Nanobody substitutions against a bacterial hydroxymethylglutaryl-CoA reductase

A phenylalanine on a β-strand, with nonpolar neighbors and accessible backbone on either side, marks this site on the target, a bacterial hydroxymethylglutaryl-CoA reductase. All structures and binding effects here are computed, and none is a laboratory measurement.

Target sequence: MDIEIFTLCDAAADYQGRLNILGVFDTIFASQMPAMHPFCSAALRMRFQMIERGQHSLTLHIVDDDGNLVVPAIEGAFSVEIPGNSQIASANLILNLGQLRFKNYGEYAINLAIDSRQEATLPFWVREPPKG

Starting nanobody: EVQLVESGGGLVQAGGSLRLSCAASGFTIKDESMGWYRQAPGKQRVVVASINSGILFLYSNSVKGRFTISRDNAKNTVYLQMNSLKPEDTAVYYCAKLRYSSGLNDEGEADYWGQGTQVTVSS

Predicted complex (target, then binder):
């Protein structure tokens, strides 16, 4: 399988197979620690081959630079059906992330695993706001 | 007018199976995101399984490997096959038409709800 899109954004929606992404970002600004980011989304577009039909597991880890989880792991399952005589299909997945709590400024990552195999990683940062 | 009518609930012994149906009218389910939710006594309504854009069939951790969401586009009906039922699966089960799929860890945003069907699993 291929991950065609994997991004952090303010919001996302899937309208009839069209992935709509609002406000892509890689940095959360906070004036003090600890900080809480109330809401954002991870938006994905995935491409599947016919051999990848059926059941899959999904795990998403949000980690700090020491590898510690920021929130409990997001786990789930999905199955893939590919219609008609198609050999491939693409689908969108939106994971809404609420109340992310950060103890430190620095680099973080969102790690995506499918069937216990890491498929993608997405870095982001938590930083102090620029000072004028 | 959009309507969602659930059926197939009932009383079943632990380890048993049930198949829930959700007949939709007023829209075509083929291209829609659809979901099954449940509300146990004294608890909030939570997502169980969903169909995203007709290709991804998503399951919460509590039901993965036991429940299967499916659809029949010709009958405009969504199904939830529930196997290996446990007492903790006891709840009112609701079908929903979703404005968007939100994944496995929240309700998403439903445009319409059915009235629900009771599932009771006895030990």

Numbering runs sequentially along each chain rather than following an antibody scheme. In the starting model, the binder's CDR2 loop pairs its backbone with target Ala77, Ser79 and Glu81, while binder Leu56 and Leu58 rest against that phenylalanine, Phe78. CDR3 reaches target Ala13, Ile74, Gly76 and Asn96. Each mutant carries substitutions in the binder and is made from, and compared with, the incumbent: the best design so far.

1. What does F57W/Y59A/R99K/L104V do to the starting design? Prediction: It is strongly disfavored by the calculation. In the incumbent, Phe57 lies against target Ser79 and Glu81, Tyr59 against Ala77 and Leu104 against Gly76, while Arg99 only grazes the target. Losing the tyrosine ring may matter, but the mutant cannot be placed reliably, and no single substitution can be blamed.

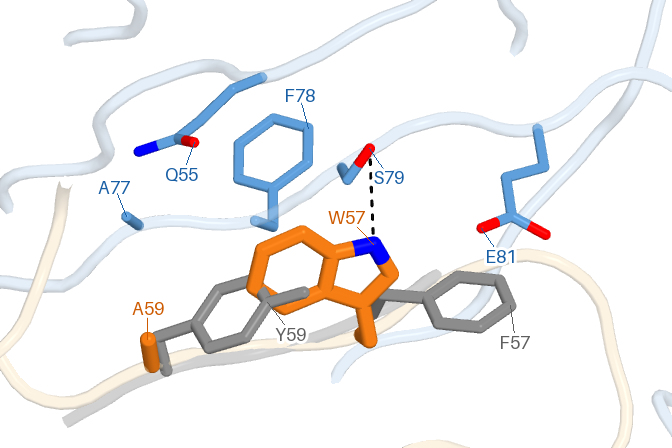
F57W and Y59A near target Ala77, Phe78, Ser79 and Glu81, with old side chains gray, new ones orange and target residues blue. Each close-up shows one of several predicted models, with close polar atoms joined by dashes; the text follows the consensus of the predictions, so the two can differ.

2. How does F57R/S101Y/S102Y/N105W fare? Prediction: It is expected to be neutral, and the incumbent stays. Binder Arg57 keeps the backbone hydrogen bond to target Ser79 and adds a salt bridge to Glu81. Binder Tyr102 meets target Asn96, while Tyr101 remains peripheral. Binder Trp105 gains target Leu95 but gives up a hydrogen bond to the Asn96 backbone. Gains and losses may cancel.

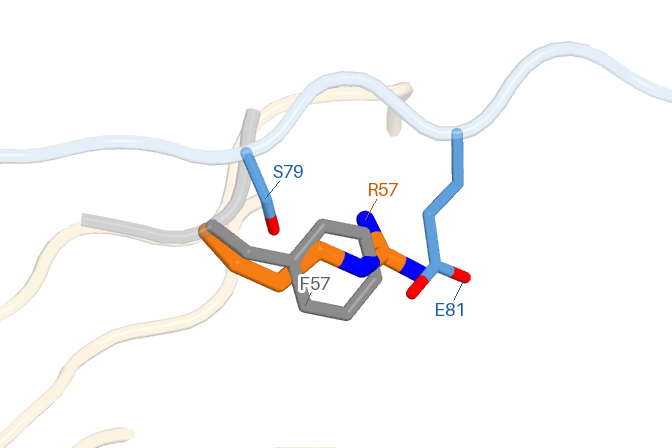
F57R beside target Ser79 and Glu81.

3. What follows from L58F? Prediction: Computed affinity decreases. Binder Leu58 nestles against target Phe78 and Leu93. A larger, rigid ring may fit poorly there, although the mutant's placement is too uncertain to show this.

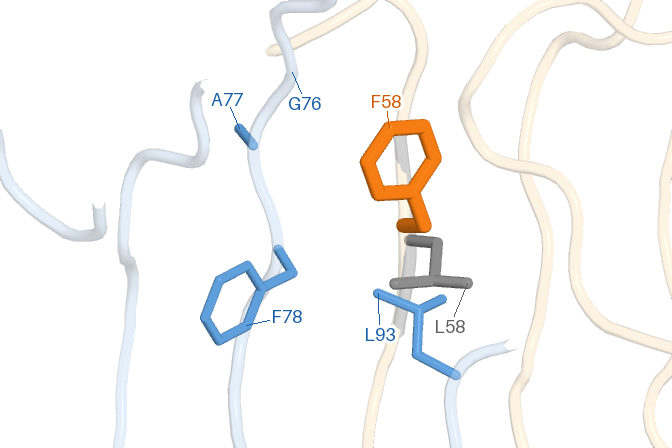
L58F with target Gly76, Ala77, Phe78 and Leu93.

4. How does L56N compare with the incumbent? Prediction: It is expected to hurt. Binder Leu56 occupies a nonpolar patch formed by target Phe48, Phe78 and Ala91. No dependable complex emerges for the mutant, but a polar amide would plausibly shed water there with little in return.

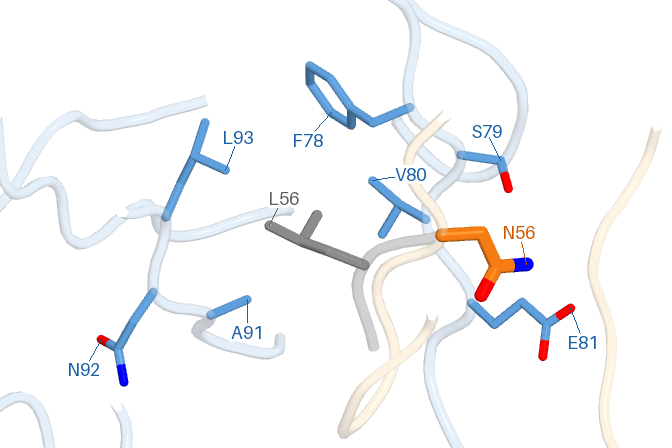
L56N overlaid on the earlier pose, near target Phe78, Val80 and Ala91.

5. What is the effect of I55L? Prediction: The calculation disfavors it. Binder Ile55 pairs its backbone with target Glu81 and touches Ala89 and Ala91. Leucine lacks the β-branching that suits an extended strand, a possible explanation that the uncertain mutant structure cannot confirm.

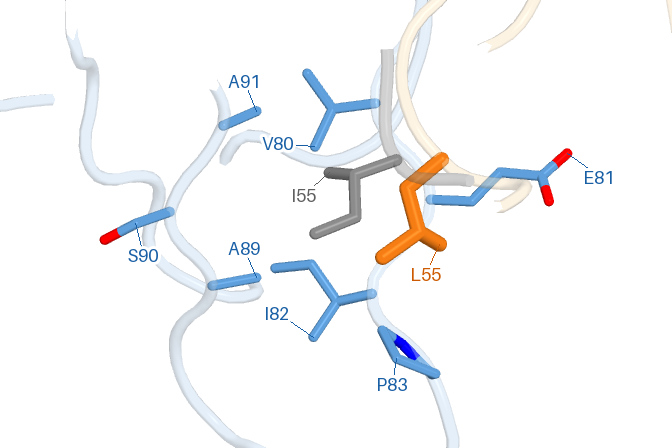
I55L overlaid on the earlier pose, near target Glu81, Ala89 and Ala91.

6. What happens with L56K/F57R/S102A/L104F? Prediction: Modelled affinity decreases. The new contacts cannot be trusted, and the four effects cannot be separated. One suspect is binder Lys56, which brings a charge to the position facing target Phe48 and Phe78.

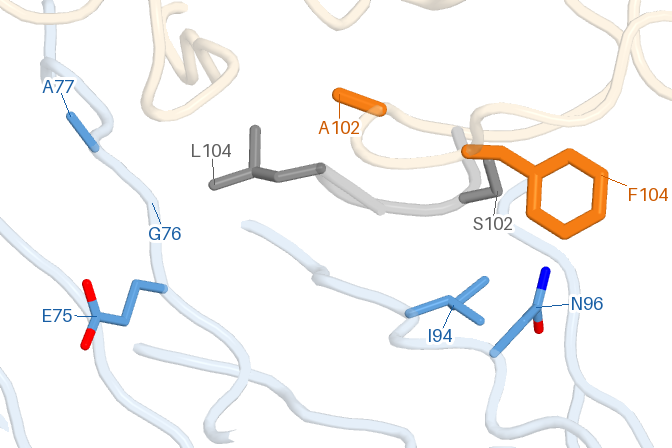
L104F and S102A overlaid on the earlier pose, near target Gly76, Ile94 and Asn96.

7. What does L104F do alone? Prediction: It is expected to help, and this mutant becomes the incumbent. Binder Leu104 rests only on target Gly76, whereas Phe104 also reaches the target's Leu58 and Ala77. Glycine has no side chain, so it probably leaves a shallow hollow that a flat ring covers well.

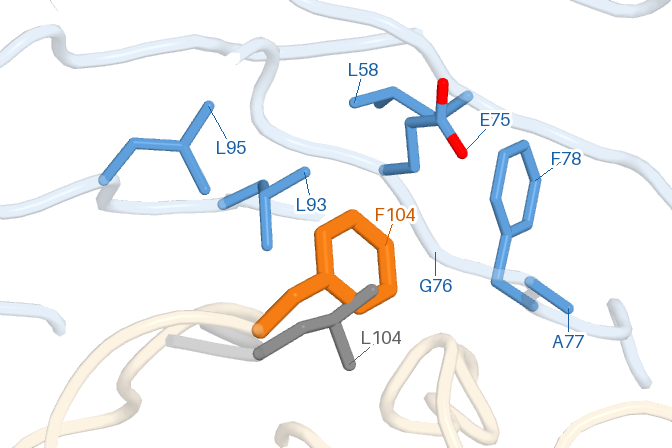
L104F among target Leu58, Gly76, Ala77 and Leu95.

8. How does N52E/I55V/Y59G/R99N fare? Prediction: Computed affinity decreases sharply. In the starting model, binder Asn52 hydrogen-bonds to the backbone of target Asn92, and Tyr59 pairs with target Ala77. Glutamate might disrupt the first contact and flexible glycine loosen the second, but without a credible mutant complex the cause stays open.

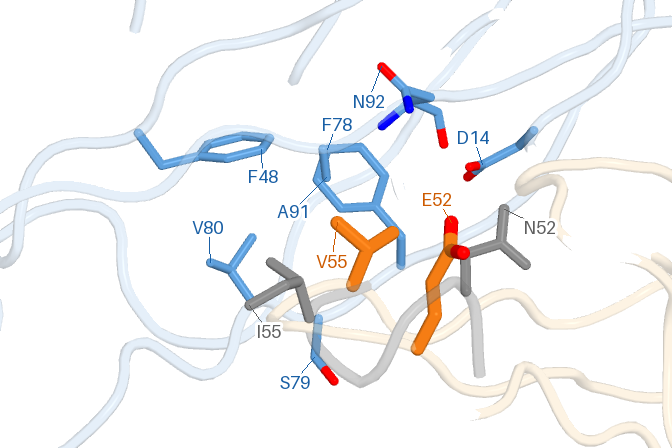
I55V and N52E overlaid on the earlier pose, near target Asp14, Val80, Ala91 and Asn92.

9. What comes of G108D? Prediction: It is expected to be deleterious. Neither glycine nor aspartate holds a steady target contact here, so the effect seems indirect. Binder Asp106 loses its hydrogen bond and packing with target Asn96, and binder Asn105 leaves Ile74. Binder Tyr100 gains target Ile94 and Asn96, suggesting that CDR3 shifts.

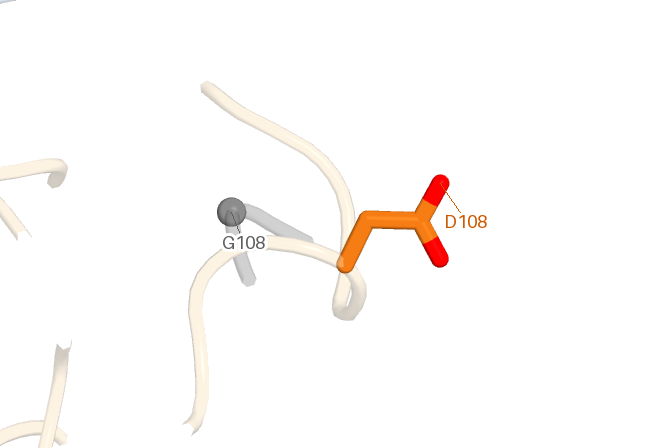
G108D with the old binder overlaid on the new pose and no target residue near enough to draw.

10. What does F57R do alone? Prediction: Computed affinity increases, and the substitution joins L104F in the incumbent. Binder Arg57 preserves the backbone bond to target Ser79 and forms a salt bridge with Glu81, which phenylalanine cannot offer. Charge pairing probably outweighs some packing lost elsewhere. Its companions in mutants 2 and 6 may have masked this benefit.

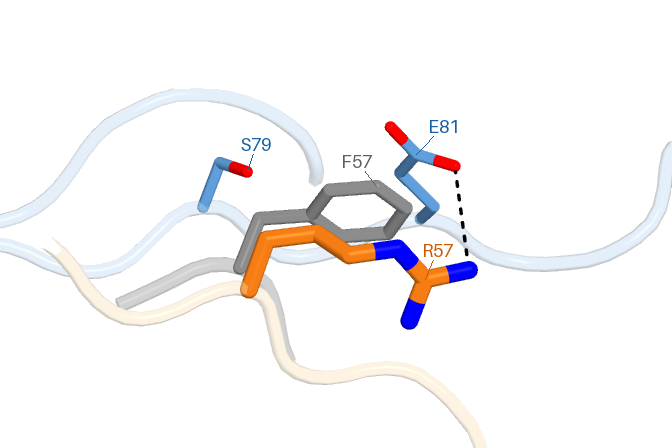
F57R next to target Ser79 and Glu81.

11. What happens with I55V/Y100N/E107L/G108D? Prediction: It is strongly favored by the calculation, and all four substitutions enter the incumbent. Binder Val55, still β-branched, keeps the backbone bond to target Glu81 and trades Ala91 for Val80. Where Tyr100 touched target Ala13, Asn100 pairs its backbone with Asp14 and lies against Tyr15. Two previously unengaged binder positions join in: Leu107 leans on target Asn96 and Leu97, and Asp108 hydrogen-bonds to Asn96. Binder Ser102 also gains a bond to the backbone of target Ile94. No substitution can take sole credit, and the contrast with mutant 9 suggests that Asp108 depends on its neighbors.

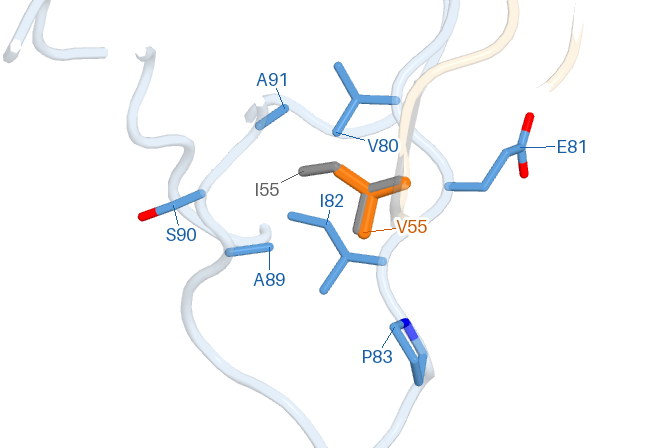
I55V with target Val80, Glu81, Ala89 and Ala91.

12. How does L56Y compare with this incumbent? Prediction: It is expected to hurt badly. Binder Tyr56 keeps target Ala91 and hydrogen-bonds to the Asn92 backbone, but abandons leucine's contacts with Phe48 and Phe78. The polar bond apparently cannot replace that nonpolar fit, in line with mutant 4.

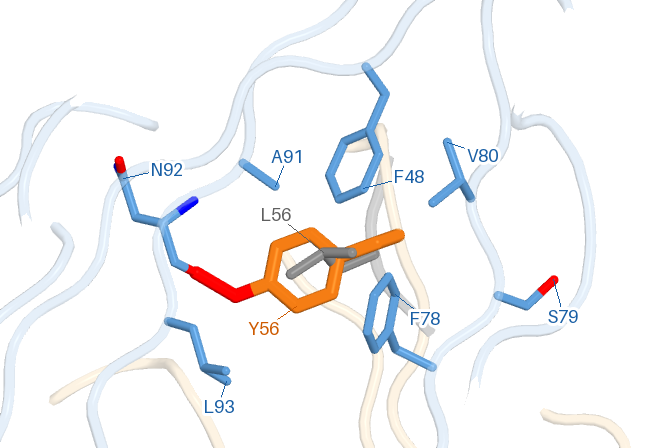
L56Y among target Phe48, Phe78, Ala91 and Asn92.

13. What is the effect of F104I? Prediction: Modelled affinity decreases steeply. Binder Phe104 now spans target Leu58, Ile74, Gly76 and Leu95, of which isoleucine retains only Leu95. Binder Asn100 also loses target Asp14 and Tyr15, and hydrogen bonds gained by binder Asn52 and Ser53 do not appear to compensate. As in mutant 7, the ring's breadth seems to matter beyond simple hydrophobicity.

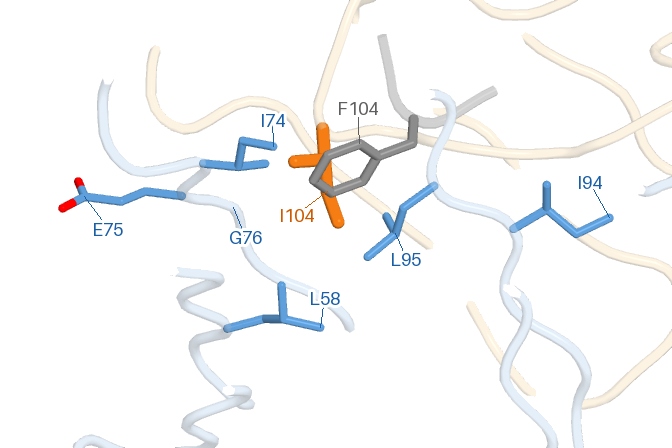
F104I with target Leu58, Ile74, Gly76 and Leu95.

14. What follows from L56F/L58K/S102Y/F104L? Prediction: The calculation strongly disfavors it. The substitutions alter both binder leucines on target Phe78, remove the serine that bonds to target Ile94 and take the ring off target Gly76. Any of these could contribute, and the mutant's binding geometry is unresolved.

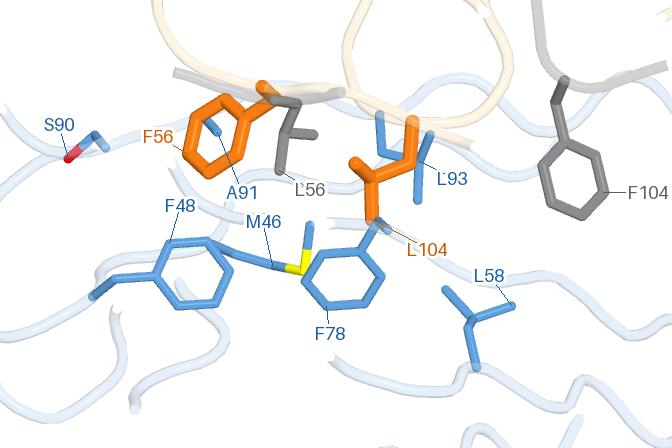
L56F and F104L overlaid on the earlier pose, near target Phe48, Leu58, Phe78 and Leu93.

15. How does D31T/L58I/S102A/L107I fare? Prediction: It is expected to be highly deleterious. Binder Thr31 now only brushes target Gln16, and Ile58 makes little contact with target Phe78 and Leu93. Binder Ala102 lacks the bond to target Ile94, while Ile107 keeps target Asn96 but loses Leu97. Binder Asn100 also parts from Asp14 and Tyr15. Several modest chemical changes may add up to a looser interface.

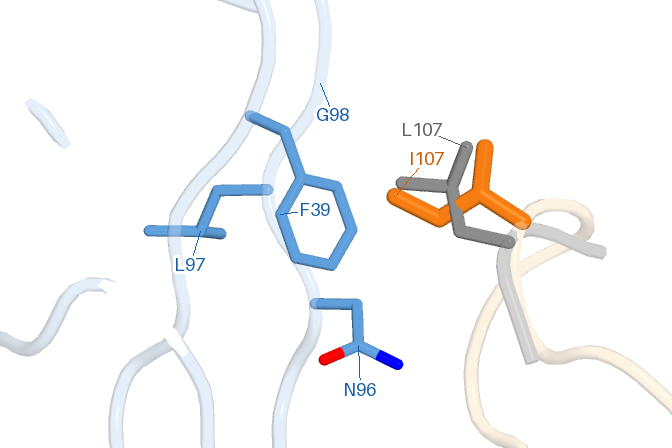
L107I near target Phe39, Asn96, Leu97 and Gly98.

16. What does S102K do? Prediction: Computed affinity decreases, so the incumbent stays. Binder Ser102 hydrogen-bonds to the backbone of target Ile94, whereas lysine merely skims Asn96. Binder Asn100 shifts from target Asp14 and Tyr15 to Ala12 and Ile94. In this version of CDR3, the small hydroxyl probably helps hold the loop in place.

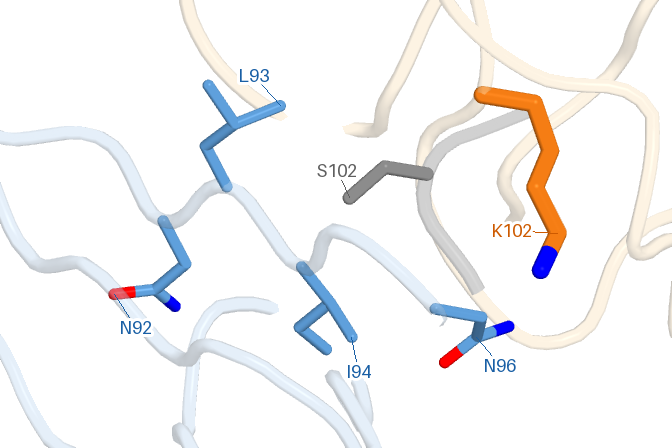
S102K beside target Asn92, Leu93, Ile94 and Asn96.

The best design overall is mutant 11, which carries I55V/F57R/Y100N/L104F/E107L/G108D relative to the start. Its predicted affinity is far higher, and its interface is modelled with confidence.

Final nanobody: EVQLVESGGGLVQAGGSLRLSCAASGFTIKDESMGWYRQAPGKQRVVVASINSGVLRLYSNSVKGRFTISRDNAKNTVYLQMNSLKPEDTAVYYCAKLRNSSGFNDLDEADYWGQGTQVTVSS

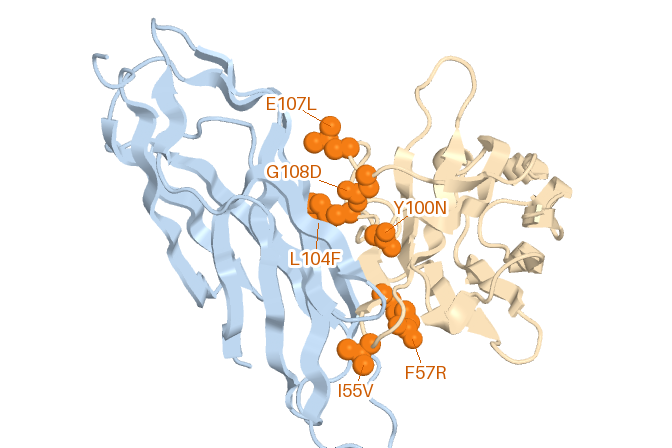
The whole final complex, with the target pale blue, the binder pale orange and side chains that differ from the start as orange spheres.

The predictions favor a binder that pairs with the target's exposed backbone and covers the nonpolar surface beside it. In CDR2, positions 55, 57 and 59 supply the pairing, with a β-branched residue preferred at 55 and arginine at 57 near target Glu81, although that salt bridge does not appear in every model. Leucines at binder 56 and 58 cover target Phe78 and its neighbors.

In CDR3, the calculation favors phenylalanine at 104 over target Gly76, and serine at 102 against the backbone of target Ile94. Binder Asn100, Leu107 and Asp108 are supported only as a group with Val55, and they engage target Asp14, Tyr15, Asn96 and Leu97.

The predictions argue against polar residues at binder 56, leucine at 55, phenylalanine at 58, lysine at 102, aliphatic replacements for the ring at 104, and aspartate introduced alone at 108. Shape appears to count as much as chemical class, since even exchanging isoleucine for leucine can lower predicted affinity.